# Antibody variants against an mRNA interferase

The target was an mRNA interferase, a type of bacterial toxin that cleaves messenger RNA. The site for the antibody Fv comprised the target's C-terminal helix and tail, together with neighbouring strands and loops.

Target sequence, possibly one domain of the protein: MKKGDVYEVFLDPTLGSEQSGRRPAVIISGDLANTNLNTVIVVPFTTKLKKYHNNLILNPNKKNGLSKKSEAMPIHIRSLAKERLKVKIGTLTVSEMNKIIDGLEKIIKY

Starting heavy and light variable domains: VH: QVQLVQSGAEVKKPGASVKVSCKASGYTGTDLIYHWVRQAPGQGLEWMGRILWVISLIKYAPRLQDRVTMTRDTSTSTVYMELSSLRSEDTAVYYCARRNILHPEKGDVWGQGTTVTVSS VL: DVVMTQSPLSLPVTLGQPASISCKSSQSFDSEDDLRYFNWFQQRPGQSPRRLIYKVSNRLSGVPDRFSGSGSGTDFTLKISRVEAEDVGVYYCMQALENPPTFGQGTRLEIK

Structure prediction before any mutation:
């Protein structure tokens, strides 16, 4: 499990307004934490496109492993137990990862 | 109604540390971000840093980053701010504030403030 | 750091009269997305601050419609169309466009 890996994940059970269901998610936590902890930090995708400002929208391709056009949802960032990450389906580019991280920073500004 | 209750006033000597707590009542979901802001006597507001509740994602003001530590305790719904190597200019009221990142129109919830006095 | 410069710093106003507070930023807000990071705060005497206006002109819940915000680029304005006794306090502009977020020096509104 490495930063930038895309996995099929199970988000249930959830709390509050957490995004739920079975869906793709990308690991955004650093590889030191990914190696040494039982959890990783992920940003999930949705195929129900909201087109929020600064959210990355990706077409499916061989590298990312997505099956449909998908929007990364930094607002639904979560810490997940590694057992919830089932199958690696692909990876994102450095540029795509930077865009997701930049989007997160913009929604958490004061 | 959501409230943030901060720990009581503190008097410290230069060189000491202070740890201020901010306990939330009510909703503690994943979409919350906490900020720390201080106000020296008769002065304006200075942002110190923030913590995203769900993953303990922290950013500090660059001017304070070597002396400030922010933490959270999920079991008590409490965030903490610790400031080390205290100086007289750290005398201020310290506020925690909480914002819902999904609903910016609802504004912030502010703690009552904690007075920290640094004197020799 | 981005410097936010308010004027006036002291604003005595007769009840029922309008008030206007200026805020100038050392860094320009060049896009519509940038404007989401400009805010106004109010601090009544003896109270914690509260956010008054977000995204330049959007009033928070419970903020009276006599408060209005406007501006773009480097120049922003908070207006109170008719000052009431409860409006006494210090008003701060704030930018979160760049880290760290920074506040203006404050404008003390007083009833004369």
């Amino acid at each position: 499990m490495k930063k930038g890996d895309v996995y099929e994940v199970f988000l249930d059970p959830t709390l509050g307004s957490e995004q739920s269901g079975r869906r793709p998610a990308v690991i955004i936590s650093g590889d030191l934490a990914n190696t040494n902890l039982n959890t990783v930090i992920v940003v999930p995708f949705t195929t129900k496109l909201k087109k929020y400002h600064n959210n990355l929208i990706l077409n499916p391709n061989k590298k990312n492993g997505l099956s449909k056009k998908s929007e990364a949802m930094p607002i639904h960032i979560r810490s997940l137990a590694k057992e919830r990450l089932k199958v690696k389906i692909g990876t994102l580019t450095v540029s795509e990862m930077n865009k997701i991280i930049d989007g997160l920073e913009k929604i958490i500004k004061y | 109604q959501v409230q943030l209750v901060q720990s009581g006033a503190e008097v410290k000597k230069p060189g000491a540390s202070v740890k201020v707590s901010c306990k939330a009542s009510g909703y503690t979901g994943t979409d919350l971000i906490y900020h720390w802001v201080r106000q020296a006597p008769g002065q304006g507001l200075e942002w110190m840093g923030r913590i995203l509740w769900v993953i303990s994602l922290i950013k500090y003001a660059p001017r304070l980053q070597d002396r400030v530590t922010m933490t959270r305790d999920t079991s008590t719904s409490t965030v903490y701010m610790e400031l080390s190597s205290l100086r007289s200019e750290d005398t201020a009221v310290y506020y925690c504030a909480r914002r819902n990142i999904l609903h910016p129109e609802k504004g912030d919830v502010w703690g009552q403030g904690t007075t920290v006095t640094v004197s020799s | 750091d981005v410097v936010m410069t308010q004027s006036p710093l002291s604003l005595p106003v007769t009840l029922g009269q309008p008030a206007s507070i200026s805020c100038k930023s050392s860094q320009s807000f060049d896009s519509e997305d940038d404007l989401r990071y400009f805010n106004w705060f109010q601090q009544r005497p003896g109270q914690s601050p509260r956010r008054l206006i977000y995204k330049v002109s959007n009033r928070l819940s419970g903020v009276p419609d006599r408060f209005s915000g406007s501006g773009s680029g480097t120049d922003f304005t908070l207006k109170i169309s008719r000052v009431e006794a409860e409006d006494v306090g210090v008003y701060y502009c704030m930018q979160a466009l760049e880290n760290p977020p920074t506040f203006g020096q404050g404008t003390r509104l007083e009833i004369k």

Nothing here rests on a binding measurement; every structure and outcome was predicted. Numbering runs sequentially along each chain, and antibody residues are marked heavy or light. Each variant was made from, and compared with, the best design so far, called the parent.

## Variant 1

The first variant combined heavy Y27F, I33L, I55V and I101H. Heavy Tyr27 had grazed target Ser17, while the isoleucines covered hydrophobic ground: heavy Ile33 lay on target Ile108, heavy Ile55 on target Ile41, Ile77 and Ser79, and heavy Ile101 on target Ile75 and Ile108.

Predicted binding was essentially unchanged, and the starting design remained the parent. Heavy Leu33 and Val55 kept the old partners, with the valine adding target Arg78, while heavy Phe27 had no stable contact. Heavy His101 hydrogen-bonded to the backbone of target Ile75 and leaned on target Ile107. Gains and losses may have cancelled.

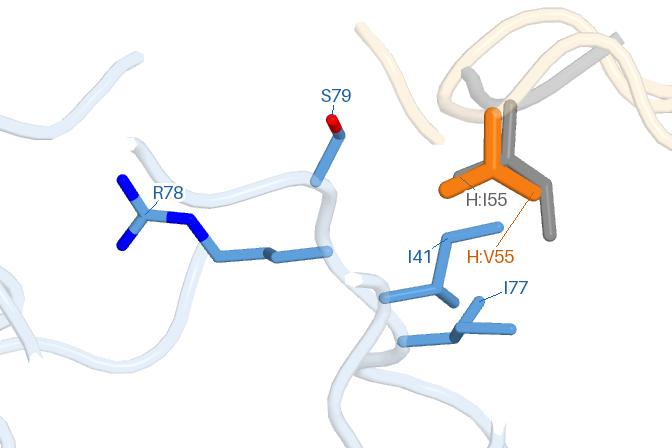
Heavy I55V beside target Ile41, Ile77, Arg78 and Ser79, with the old side chain gray, the new one orange and the target's residues blue. These views use one predicted model apiece and draw its polar contacts as dashes; the description keeps to bonds found in a majority of the models.

## Variant 2

Heavy R50H, I55F and I101Y came with light L97D. Besides the two hydrophobic positions just described, these altered heavy Arg50, which had formed a salt bridge with target Glu105 and rested on target Ile108, and light Leu97, whose backbone had bonded to target Lys109.

The variant came out far behind in the prediction. No reliable complex emerged, so contacts could not explain the result. Losing the salt bridge and crowding the interface with aromatic rings were both plausible causes.

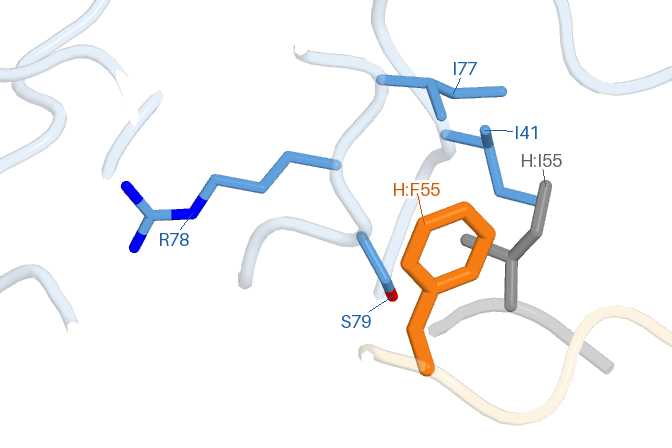
Heavy I55F with target Ile41, Ile77, Arg78 and Ser79.

## Variant 3

Heavy R50W and I55L again changed the salt-bridging arginine and the isoleucine over target Ile41, this time with light D33I and A96S. Light Asp33 had brushed target His53 and Asn54, and light Ala96 had sat against target Tyr110.

By the model, this variant was far less likely to bind, and its placement was uncertain. It shared the removal of heavy Arg50 with variant 2, suggesting that the charge mattered, although both also changed heavy Ile55.

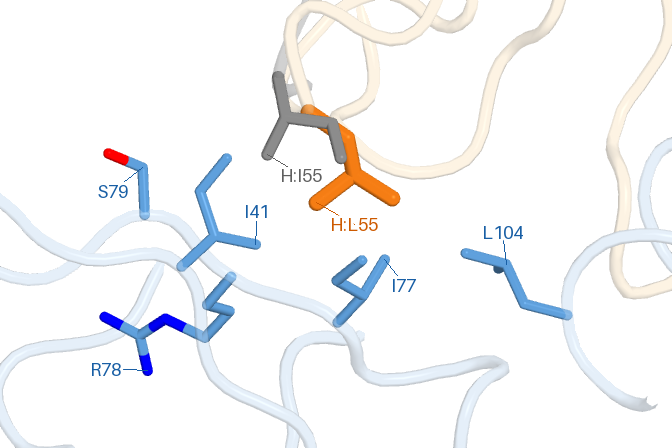
Heavy I55L, laid onto the parent's pose, with target Ile41, Ile77, Arg78, Ser79 and Leu104.

## Variant 4

Next came heavy T30D and I33V with light D33Y. Heavy Thr30 had contacted target Glu18, heavy Ile33 had covered target Ile108, and light Asp33 had only just reached target His53 and Asn54.

Predicted binding was improved, and this variant became the parent. Heavy Asp30 lay against target Arg78 and Ser79, hydrogen-bonding to the serine's backbone. Heavy Val33 kept target Ile108, and light Tyr33 settled against target His53. Heavy Leu52 and Val54 gained hydrophobic contacts, although heavy Ile55 left target Ile77 and heavy Arg99 lost a backbone bond. An acid near an arginine and a ring against a histidine could each have helped.

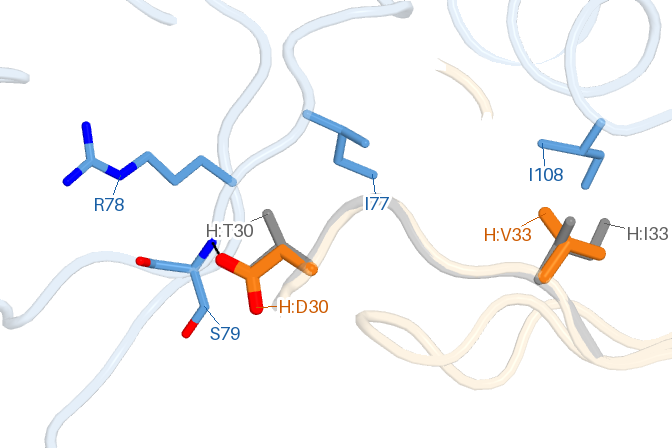
Heavy T30D and I33V, with the old binder laid onto the new pose, near target Ile77, Arg78, Ser79 and Ile108.

## Variant 5

A single mutation, light P101D, replaced a CDR-L3 proline that had rested against the target's terminal Tyr110.

This variant came out far ahead in the prediction and was carried forward. Light Asp101 itself hardly met the tyrosine, so direct contact did not explain the gain. Heavy Arg99 acquired hydrogen bonds to the backbones of target Ile107 and Ile108, heavy Arg50 reached target Lys109, and target Tyr110 lost contact with heavy Val37 and Trp47. The mutation probably let the target's tail sit differently between the two chains.

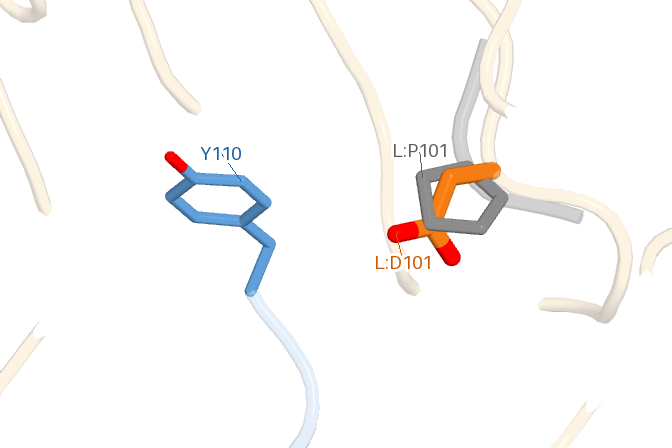
Light P101D beside target Tyr110.

## Variant 6

Heavy L57I and A97Y were combined with light Y33E. Heavy Leu57 had lain along target Leu104, Glu105 and Ile108, heavy Ala97 had skimmed target Tyr110, and light Tyr33 had covered target His53.

The result was far inferior by the score. Heavy Ile57 missed target Ile108, heavy Tyr97 found no lasting partner, and light Glu33 hydrogen-bonded to target Asn54 and Tyr110. Heavy Arg99 traded its bonds to target Ile107 and Ile108 for one to the terminal backbone. The tail had apparently shifted, perhaps displaced by the bulk at heavy 97.

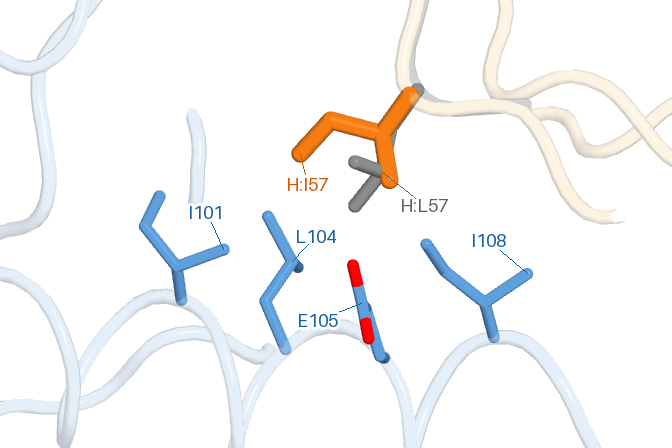
Heavy L57I against target Ile101, Leu104, Glu105 and Ile108.

## Variant 7

This variant carried light Y37F, A96G, L97F and E98R. Light Tyr37 had hydrogen-bonded to the backbone of target Lys106. The backbones of light Ala96 and Leu97 had bonded to target Lys109, which light Glu98 only grazed.

Predicted binding was greatly reduced. Light Phe37 contacted target Lys109 and Tyr110 but had no hydroxyl to bond with, and light Tyr33 took up target Lys106. Light Gly96 lost its hydrogen bond and its contact with target Tyr110, light Phe97 kept its backbone bond, and light Arg98 engaged nothing consistently. A looser hold on the tail seemed the likely cause.

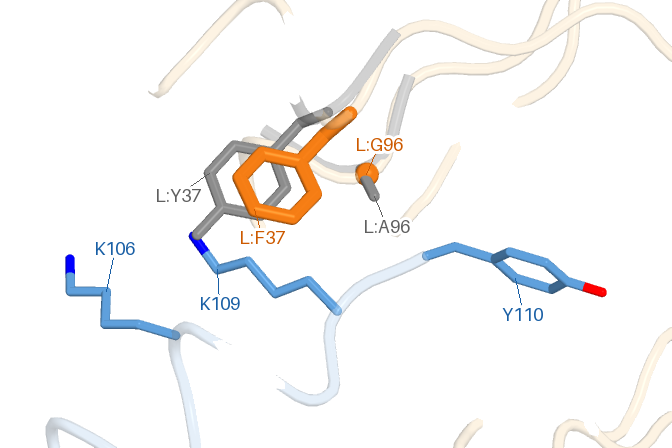
Light Y37F and A96G with target Lys106, Lys109 and Tyr110.

## Variant 8

The heavy chain received D31H, L52F, R99H and H103L. Heavy Asp31 had lacked a stable partner, heavy Leu52 had touched target Leu104 and Ile108, and heavy His103 had brushed target Ser17. Heavy Arg99 had bonded to the target backbone from Ile107 to Lys109 and lain against target Tyr110.

The combination was superior by the score and became the parent. Heavy His31 hydrogen-bonded to the backbone of target Ile77, and heavy Phe52 spanned target Ile77 and Ile108. Heavy His99 kept only the tyrosine contact, and heavy Leu103 had no regular partner. The new bond and aromatic packing may have outweighed the arginine's lost bonds, though no mutation was tested alone.

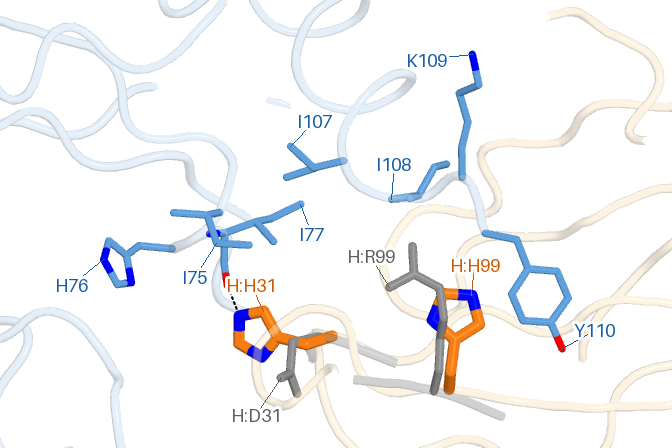
Heavy R99H and D31H with target Ile75 to Ile77 and Ile107 to Tyr110.

## Variant 9

Heavy L102Y accompanied light R36I and Y37M. Heavy Leu102 had covered target Ile75, light Arg36 had skimmed target Tyr110, and light Tyr37 had bonded to target Lys106 while lying along target Lys109.

The model made this variant less likely to bind. Heavy Tyr102 added a backbone bond to target Ile75, and light Met37 contacted target Lys109 and Tyr110 without bonding to target Lys106. New polar contacts elsewhere apparently failed to offset that loss and the thinner packing by heavy His35, Arg50 and Leu57.

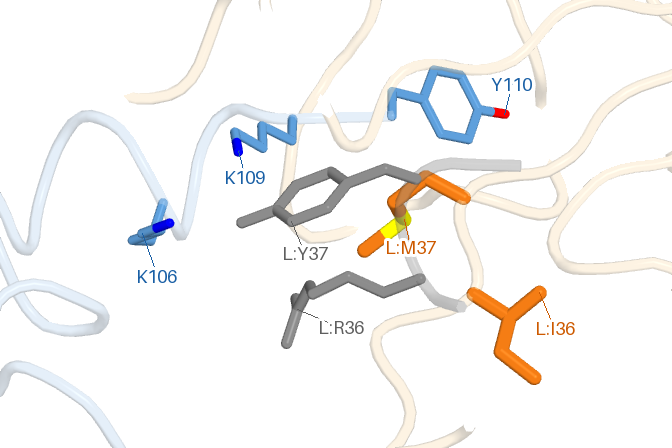
Light Y37M and R36I near target Lys106, Lys109 and Tyr110.

## Variant 10

Heavy L102D was tried with light Y33N and D101A. The original residues had contacted target Ile75, His53 and, marginally, Tyr110, respectively.

This set fell behind in the prediction. Heavy Asp102 and light Asn33 scarcely reached their partners, light Ala101 had no stable contact, and target Lys109 lost packing from heavy Arg50 and light Ala96. The short polar side chains probably covered their sites poorly, and removing light Asp101 may have undone some of its benefit.

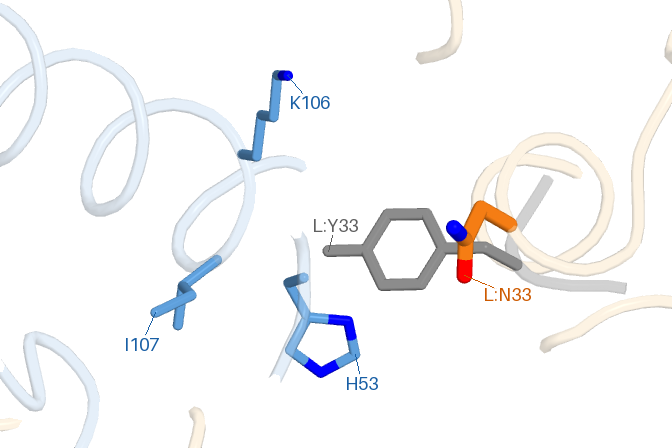
Light Y33N with target His53, Lys106 and Ile107.

## Variant 11

Heavy F52D, I55M and I101T came with light D101S, at the edge of target Tyr110. Heavy Phe52 had covered target Ile77 and Ile108, heavy Ile55 target Ile28 and Ile41, and heavy Ile101 target Ile75, Ile107 and Ile108.

Predicted binding was sharply reduced, and no trustworthy arrangement remained to inspect. Burying a carboxylate and a hydroxyl among isoleucines would be costly, which offered a likely explanation.

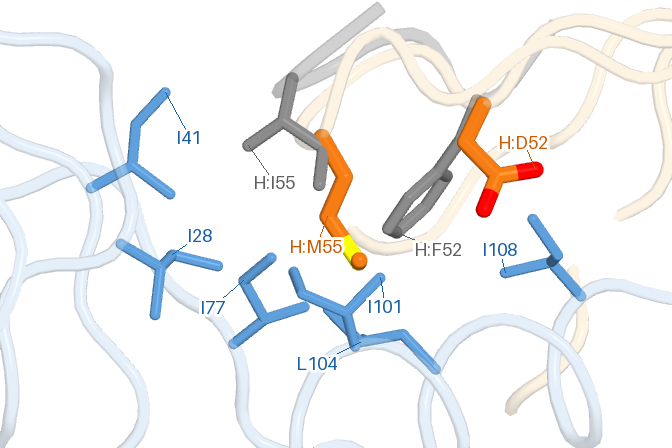
Heavy I55M and F52D, laid onto the parent's pose, among target Ile28, Ile41, Ile77, Ile101, Leu104 and Ile108.

## Variant 12

Light A96I was made alone. The alanine had nestled against target Lys109 and Tyr110, with its backbone bonded to the lysine.

By the score, the variant was far inferior. Light Ile96 preserved those contacts, but heavy Asp108 lost its hydrogen bond to target Tyr110, and heavy Ile101 left target Ile75. The larger, branched side chain probably acted as a wedge, disturbing the fit elsewhere.

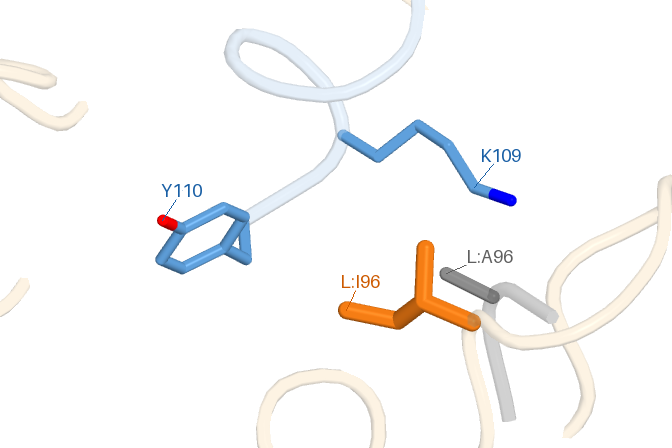
Light A96I beside target Lys109 and Tyr110.

## Variant 13

Heavy H99I was joined by light Y33T and A96Q. Heavy His99 and light Ala96 had both contacted target Tyr110, and light Tyr33 had rested on target His53.

This variant was much less likely to bind, by the model, which could not place it with confidence. Crowding at light 96 would fit variant 12, but the two lost rings may also have contributed.

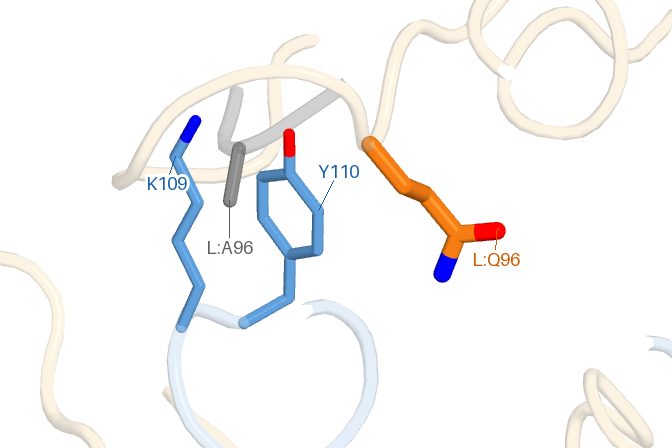
Light A96Q beside target Lys109 and Tyr110.

## Variant 14

Heavy I101Q and D108E were combined with light Y33E. Heavy Ile101 had spanned target Ile75, Ile107 and Ile108, heavy Asp108 had hydrogen-bonded to target Tyr110, and light Tyr33 had covered target His53.

The variant came out behind in the prediction. Heavy Gln101 retained only target Ile107, heavy Glu108 lost the hydrogen bond, and light Glu33 still reached target His53. Reduced hydrophobic cover and an overlong acid were the likeliest costs.

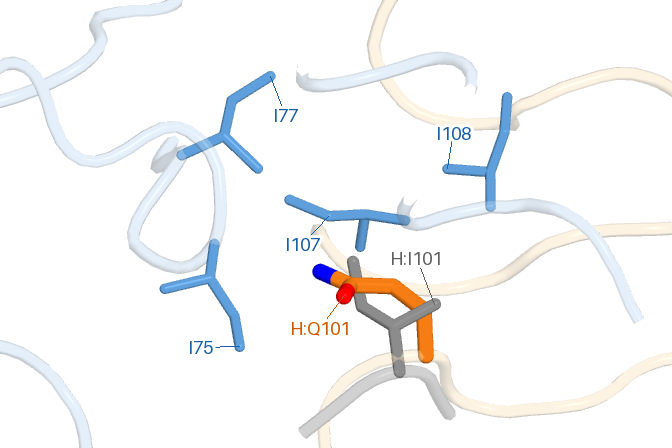
Heavy I101Q with target Ile75, Ile77, Ile107 and Ile108.

## The final design and what the target wants

Variant 8 was the best overall, far ahead of the start in the prediction. It carried heavy T30D, D31H, I33V, L52F, R99H and H103L, with light D33Y and P101D.

Final sequences: VH: QVQLVQSGAEVKKPGASVKVSCKASGYTGDHLVYHWVRQAPGQGLEWMGRIFWVISLIKYAPRLQDRVTMTRDTSTSTVYMELSSLRSEDTAVYYCARHNILLPEKGDVWGQGTTVTVSS VL: DVVMTQSPLSLPVTLGQPASISCKSSQSFDSEYDLRYFNWFQQRPGQSPRRLIYKVSNRLSGVPDRFSGSGSGTDFTLKISRVEAEDVGVYYCMQALENPDTFGQGTRLEIK

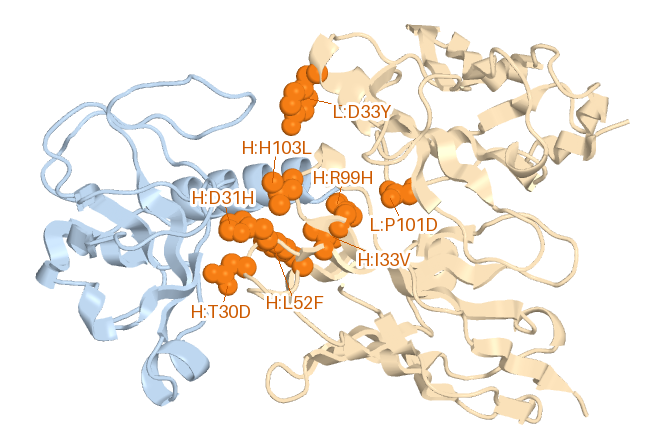
The final complex, with the target pale blue, the binder pale orange and side chains that differ from the start as orange spheres.

The predictions favored nonpolar cover for the target's isoleucine-rich face, supplied by heavy Val33, Phe52, Val54, Ile55, Leu57, Ile101 and Leu102. Polar anchors bordered it: heavy Arg50 paired with target Glu105, and heavy Asp30 and His31 bonded to the backbones of target Ser79 and Ile77. Light Tyr33 laid a ring against target His53.

Around the target's tail, they favored a close fit. Light Tyr37 offered a hydroxyl to the backbone of target Lys106, and the backbones of light Ala96 and Leu97 held target Lys109. Heavy His35 and His99 and light Phe41 and Met94 helped enclose target Tyr110, while heavy Asp108 and light Asn39 hydrogen-bonded to it.

The clearest preferences, each isolated by a single mutation, were aspartate over proline at light 101 and alanine over isoleucine at light 96. Less directly, the predictions for combined mutations argued against other replacements of light Ala96, removing heavy Arg50 or light Tyr33 or Tyr37, and putting acids or amides in place of the hydrophobic residues at heavy 52, 101 and 102.